Engineer: A phenylalanine sits amid charged helices on our target, a late competence development ComFB family protein from Acidithiobacillus sp. We start with an antibody Fv.

Target, possibly a single domain: MGRPINLFESLVEDVLRQFTDDEEEFCDAMAMALNGIQPHYYCRPETISMMNAAEAEMEDCRFQAEESAKKALTYVRHYPKPQKL

Starting Fv: VH: DVQLQESGPSLVKPSQTLSLTCSVTGDSITSSRWSWIRKFPGNRLEYMGYVDRYGYAFYNPSLKSRISITRDTSKNQYYLDLNSVTTEDTATYYCANMSRDYWGQGTLVTVSA VL: DIVLTQSPATLSVTPGNSVSLSCRASQSVELFLHWYQQKSHESPRLLIKFADRRASGIPSRFSGSGSGTDFTLSINSVETEDFGMYFCQQERGRPNTFGGGTKLEIK

Predicted starting complex, target first:
Amino acid sequence: MGRPINLFESLVEDVLRQFTDDEEEFCDAMAMALNGIQPHYYCRPETISMMNAAEAEMEDCRFQAEESAKKALTYVRHYPKPQKL
Amino acid sequence: DVQLQESGPSLVKPSQTLSLTCSVTGDSITSSRWSWIRKFPGNRLEYMGYVDRYGYAFYNPSLKSRISITRDTSKNQYYLDLNSVTTEDTATYYCANMSRDYWGQGTLVTVSA
Amino acid sequence: DIVLTQSPATLSVTPGNSVSLSCRASQSVELFLHWYQQKSHESPRLLIKFADRRASGIPSRFSGSGSGTDFTLSINSVETEDFGMYFCQQERGRPNTFGGGTKLEIK
Repeated sequence: MGRPINLFESLVEDVLRQFTDDEEEFCDAMAMALNGIQPHYYCRPETISMMNAAEAEMEDCRFQAEESAKKALTYVRHYPKPQKL
Repeated sequence: DVQLQESGPSLVKPSQTLSLTCSVTGDSITSSRWSWIRKFPGNRLEYMGYVDRYGYAFYNPSLKSRISITRDTSKNQYYLDLNSVTTEDTATYYCANMSRDYWGQGTLVTVSA
Repeated sequence: DIVLTQSPATLSVTPGNSVSLSCRASQSVELFLHWYQQKSHESPRLLIKFADRRASGIPSRFSGSGSGTDFTLSINSVETEDFGMYFCQQERGRPNTFGGGTKLEIK
């Protein structure tokens, strides 16, 4: 049993990997997207299995991940890298 | 190299279930999202849905009552089931990984009495 | 659904000339607009992702521009292998949708 895992790390990564191959863009968008979502921590794999069986809950989480990731990627592309901030 | 190959019947009768298989070689289907797209006569394309790296499927709402996208990781295959077909479902069906631009060759499925 | 309207429906061009293809969205898709080429009896091929990023292996004569609702695919000095169908596709809203296509044909 390791540290708690934020479900949104996996979900947001899945979305961003569909849209960008640039690792710097990915990292900036990933950080921004995760900072824009209430984390959903879990420790046990069976929690994910239970969420999959409750389709509405997983669908809501994936919708949140998609929206946050797309907003972040749009921002990162229209505004120069945060390292100048 | 990654290859995708659609397989299934080329003729389906109205009211039956259209079932297709996409066989993937050169990459694991657990590494990405895998989609189904169809092209109607007249060059209209429709995104049908996908199965993600965790096995969860997402569907075009216009199809949600009739569509199922599933996978078998041991066979490295994913599947399309479309229930209650009509002649309006006649199309060329593609399996694809759109983010990596991998496409099957497409398979024409005709729905006819 | 977000409707993508492509114009013109058919574009006749002499090889060597340049063309522009239009894709207009019924609501903003931000930068989540992609362009595909499909030749007869072939599968679609990604040309441009995110409005203006050429996909791997795509010649520099292809370029994309636009954001929000108005997008353009430009083909500088059309070659004979460029004839076929061109589709825009958006991934901002659910469901993902495609435009009706532009057929590029020899004049």

Analyst: That is target F19. Every structure and binding effect here is computed, not measured. Numbering is sequential along each chain, and residues not marked heavy or light are the target's.

Engineer: Heavy R33 forms salt bridges with D14 and E66 and touches Q18, while light R53 lies against R77. Would heavy R33->G / light R53->Y be predicted to hold more firmly?

Analyst: No, far less firmly, with no reliable pose. Losing both salt bridges may be why, but the edits aren't separated.

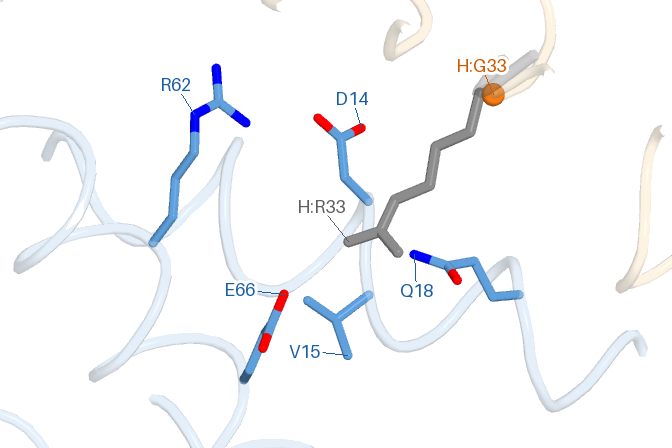
Heavy R33->G near D14, Q18 and E66, with the old side chain gray, the new orange and target residues blue. Only one of the repeated predictions is pictured each time, with dashes for its possible hydrogen bonds; the description keeps to bonds found in a majority of the models.

Engineer: Light E30 hydrogen-bonds to T74. What is the predicted impact of light E30->Q?

Analyst: Negative, most likely, and the pose becomes uncertain. Glutamine can still hydrogen-bond, so the negative charge may matter near K70.

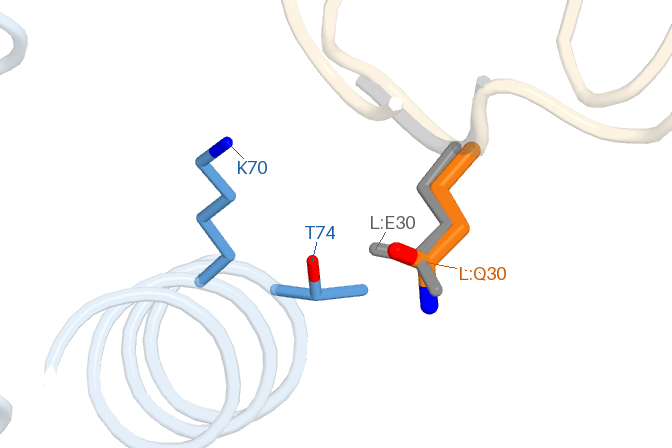
Light E30->Q near K70 and T74.

Engineer: Heavy Y50 hydrogen-bonds to E66. Is heavy Y50->R / light E30->G / light R53->K, which also alters the T74 and R77 contacts, a predicted improvement?

Analyst: No, a large step backward, without a trustworthy pose. Added positive charge near R62 and another loss of light E30 are both suspects.

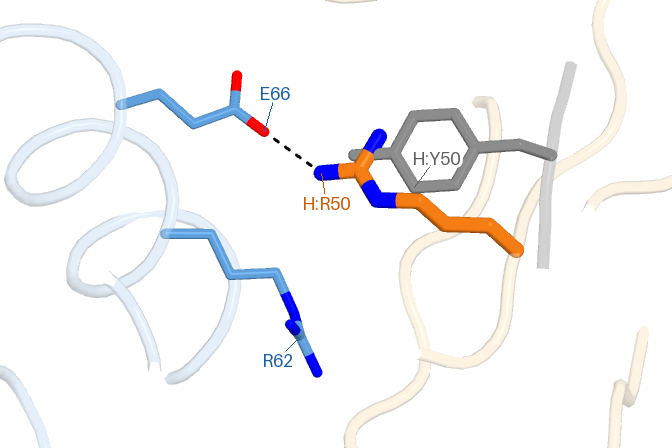
Heavy Y50->R near R62 and E66.

Engineer: Heavy Y56 touches M58, R62 and the E55 backbone. Does heavy R33->H / heavy Y56->M, which also replaces the arginine bridging D14 and E66, hold as well in the model?

Analyst: Yes, about as well. Histidine keeps only Q18, and methionine rests on N52 and M58. The contacts don't explain why losing the bridges is tolerated.

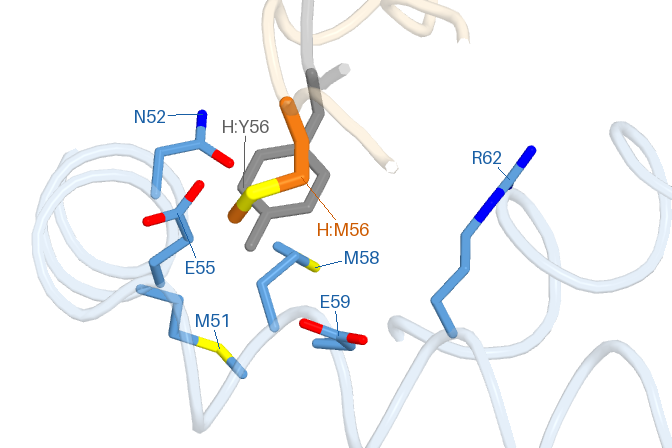
Heavy Y56->M near N52, M58 and R62.

Engineer: Heavy R53 pairs with D14, and light R92 with E67 while hydrogen-bonding to K70 through backbone. Would dropping heavy R53->Y / light R92->K mean missing a better predicted binder?

Analyst: No, drop it; predicted binding declines and no dependable pose emerges. Lysine retains its charge, so I suspect the lost D14 pairing.

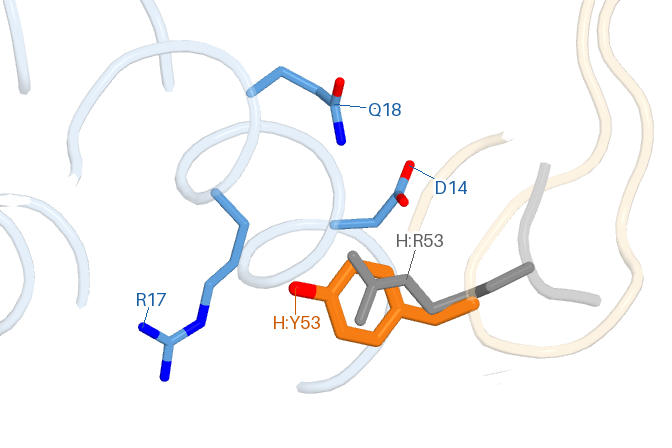
Heavy R53->Y near D14, R17 and Q18.

Engineer: Heavy A57 makes no lasting target contact. Would heavy A57->T tighten the modelled grip?

Analyst: Yes, and it becomes the current lead. Threonine makes no lasting contact either, but heavy Y54 reaches I48, and light H34 and light K49 reach F19. Heavy R33 loses D14, and the heavy Y50 and light E30 hydrogen bonds go. The benefit seems indirect, perhaps through loop shape.

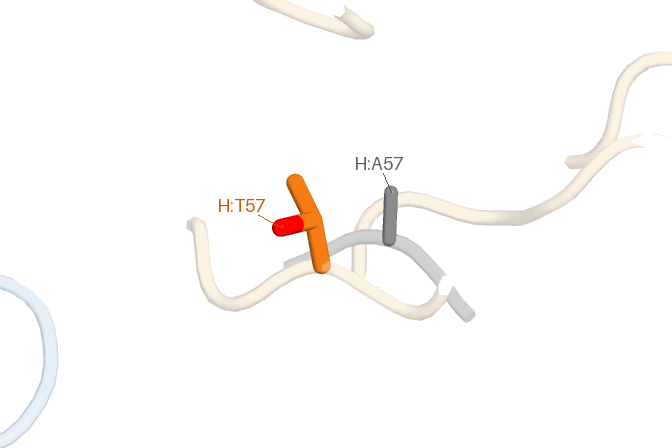
Heavy A57->T, with no target residue close enough to draw.

Engineer: Heavy S99 touches Q18, and light L31 touches R77. How does heavy S99->T / light L31->Y affect predicted binding?

Analyst: Negligibly, most likely. Threonine adds R17 and tyrosine adds a hydrogen bond to H78, but these may be too peripheral to matter.

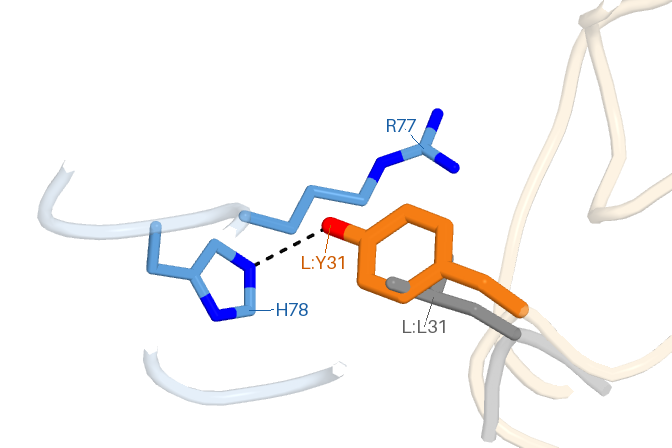
Light L31->Y near R77 and H78.

Engineer: Light F32 rests on F19 and K70. Is light F32->L predicted to improve on the current lead?

Analyst: No, it's far worse, with no credible pose. Leucine is hydrophobic too, so a broad, flat ring is probably what fits there.

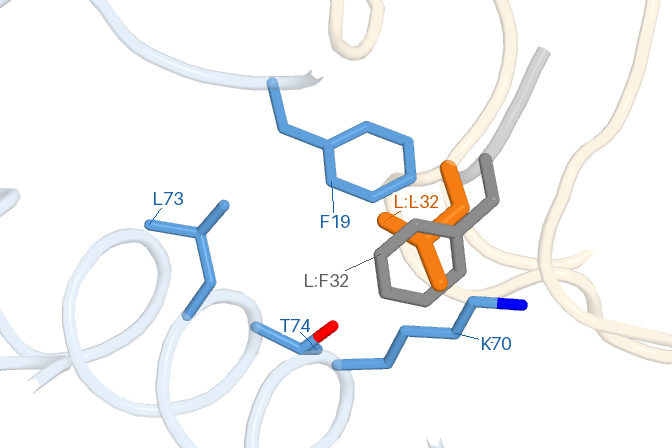
Light F32->L near F19, K70, L73 and T74.

Engineer: Heavy Y56 now touches N52, M58 and R62, and light L31 still meets R77. Does heavy Y56->S / light L31->E hold as well in the model?

Analyst: Yes, and even better, so both edits carry forward. Serine keeps M58 and hydrogen-bonds to R62. Glutamate forms a salt bridge with R77 and a hydrogen bond to H78. Either new polar pairing could be responsible.

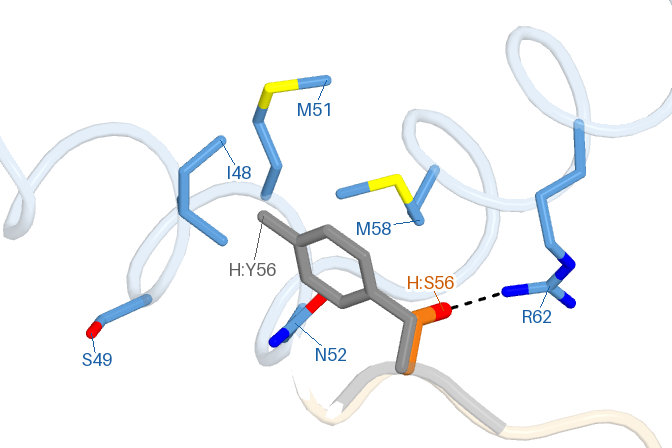
Heavy Y56->S near N52, M58 and R62.

Engineer: Light E91 touches F19, and its backbone hydrogen-bonds to K70. If I drop light E91->N, do I miss a predicted gain?

Analyst: No, it's expected to bind about the same. Asparagine keeps both contacts and adds a hydrogen bond to Q18, suggesting the charge is dispensable.

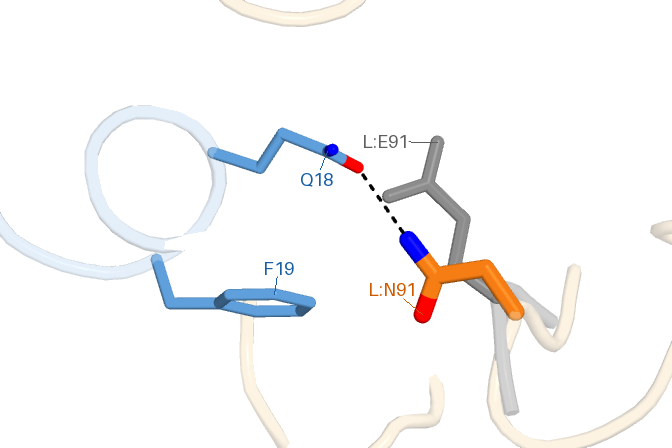
Light E91->N near Q18 and F19.

Engineer: Heavy Y54 touches L7, S10, L11 and I48, hydrogen-bonding to L7, S10 and N52. Light R92 pairs with E67 beside K70. Would heavy Y54->F / light R92->W be predicted to hold more firmly?

Analyst: No, less firmly. The pose shifts, phenylalanine touches only S10 and D14, tryptophan settles on K70, and light E31 loses R77. The missing hydroxyl is a plausible cause, though it isn't isolated.

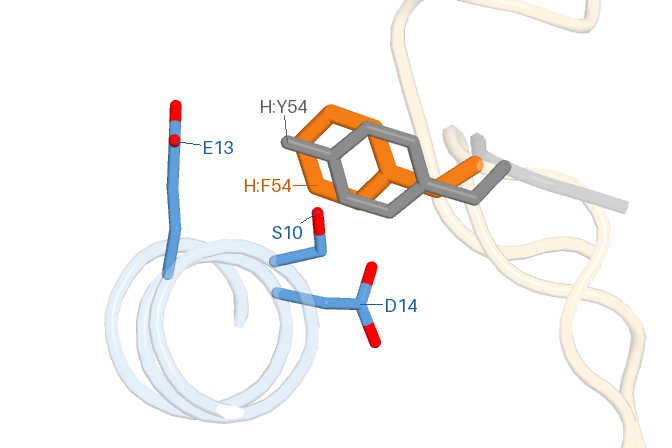
Heavy Y54->F near S10, E13 and D14, with the old binder laid onto the new pose.

Engineer: Heavy R33 pairs with E66, the heavy T57 backbone bonds to R62, and light E31 holds R77 and H78. What is the expected impact of heavy R33->S / heavy T57->W / light E31->N?

Analyst: Strongly negative, most likely, leaving no reliable pose. Two salt-bridging side chains go while a bulky ring arrives, so blame can't be assigned.

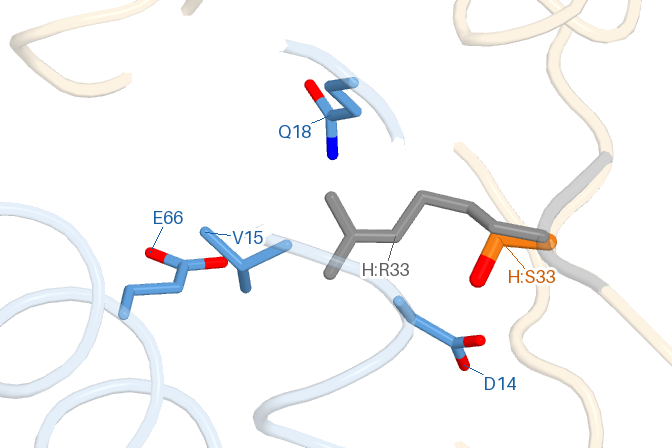
Heavy R33->S near D14, Q18 and E66, with the variant laid onto the earlier design's pose.

Engineer: Light R94 pairs with E59 and E66 near R62. Is heavy R33->K / light R94->A, replacing both arginines at E66, a predicted improvement?

Analyst: No, it's on par. Lysine only grazes Q18, and alanine makes no lasting contact. Relief from repulsion by R62 may offset the lost bridges.

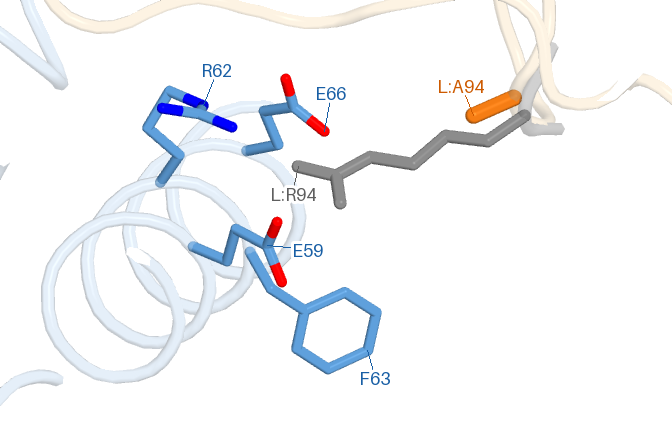
Light R94->A near E59, R62, F63 and E66.

Engineer: Heavy R53 touches S10 and pairs with D14, while heavy S56 meets M58 and R62. Does heavy R53->T / heavy S56->W hold as well in the model?

Analyst: No, far less well. Tryptophan reaches I48, N52 and M58, but threonine leaves the target and heavy Y54 loses contacts. The missing arginine or crowding by tryptophan could explain it.

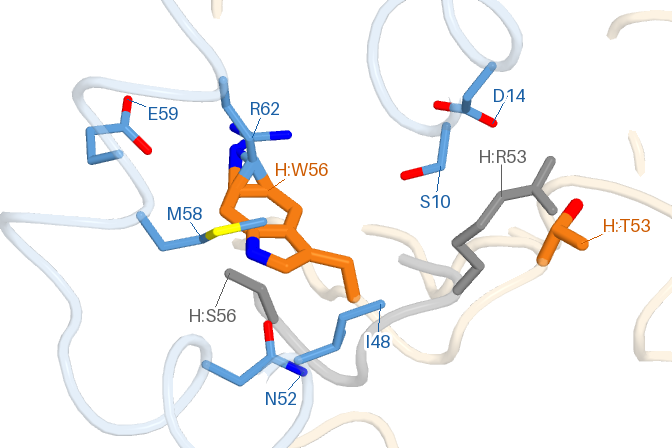
Heavy S56->W / heavy R53->T near D14, I48, N52 and M58.

Engineer: Heavy S56 still meets M58 and R62, and light R92 pairs with E67. Would skipping heavy S56->Y / light R92->W cost us a better predicted binder?

Analyst: No, it's expected to bind about the same. In a shifted pose, tyrosine covers L7, L11, I48 and M58, and tryptophan lies on K70. That packing may just balance the polar contacts lost at R62 and E67.

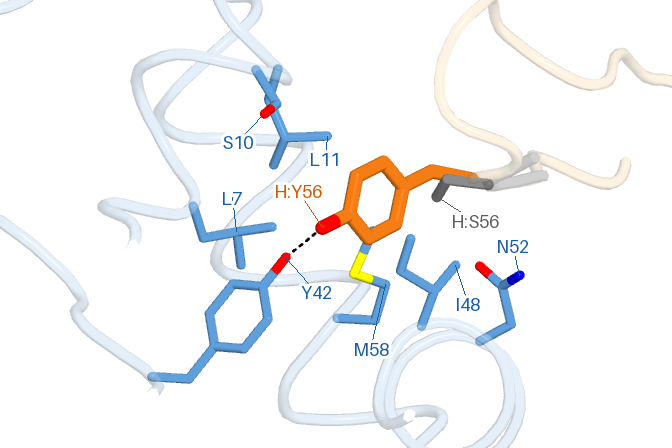
Heavy S56->Y near L7, L11, I48 and M58, with the old binder laid onto the new pose.

Engineer: Take that pair again and also replace light R94, which bridges E59 and E66. Would heavy S56->Y / light R92->W / light R94->L be predicted to hold more firmly?

Analyst: Yes, and all three enter the current lead. The pose shifts, leucine rests on F63 and E66, tyrosine adds a hydrogen bond to Y42, and tryptophan covers K70 and K71. The pair alone was neutral, so leucine makes the difference in this setting, probably by supplying hydrophobic packing without repelling R62.

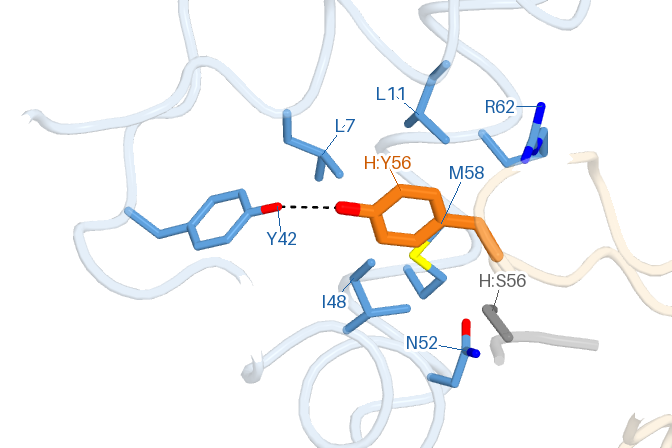
Heavy S56->Y near L7, L11, Y42, I48 and M58.

Engineer: Heavy R33 again bridges D14 and E66, touching Q18 and lying near R62. What is the predicted impact of heavy R33->L?

Analyst: Strongly negative, most likely. Leucine keeps only Q18, and neighboring contacts with D14, E13 and L7 go too. Histidine and lysine were tolerated in earlier candidates without the bridges, so this acidic spot may chiefly need a sizable polar side chain.

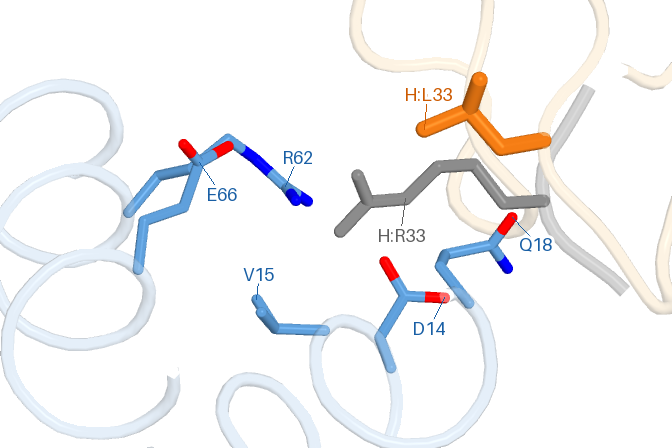
Heavy R33->L near D14, Q18, R62 and E66.

Engineer: Which design comes out best overall?

Analyst: The one carrying heavy A57->T / light L31->E / light R92->W / light R94->L, with heavy Y56 restored. It is predicted to bind far better than the start, with a confidently modelled interface.

Its sequence: VH: DVQLQESGPSLVKPSQTLSLTCSVTGDSITSSRWSWIRKFPGNRLEYMGYVDRYGYTFYNPSLKSRISITRDTSKNQYYLDLNSVTTEDTATYYCANMSRDYWGQGTLVTVSA VL: DIVLTQSPATLSVTPGNSVSLSCRASQSVEEFLHWYQQKSHESPRLLIKFADRRASGIPSRFSGSGSGTDFTLSINSVETEDFGMYFCQQEWGLPNTFGGGTKLEIK

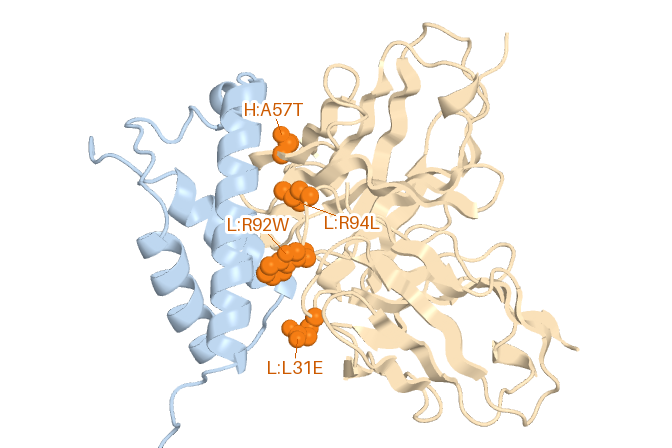
The whole final complex, target pale blue and binder pale orange, with side chains that differ from the start as orange spheres.

Engineer: So what does this target want from a binder?

Analyst: The predictions favor an aromatic ring at light 32 against F19 and K70, and arginine or a similar polar residue at heavy 33 between D14 and E66. They favor leucine at light 94 on F63, alongside tryptophan at light 92 on K70 and K71, and tyrosine at heavy 56 on the patch of L7, L11, I48 and M58. Heavy T57 helps and ends up hydrogen-bonded to N52.

On weaker evidence from combined edits, they favor keeping heavy R53 at D14 and the hydrogen-bonding heavy Y50 and heavy Y54. Light E31 arrived with a gain, but its R77 bridge doesn't persist.

They argue against removing the ring at light 32, neutralizing light E30, or putting a hydrophobic or tiny residue at heavy 33. Extra contacts alone are no reason to expect tighter binding.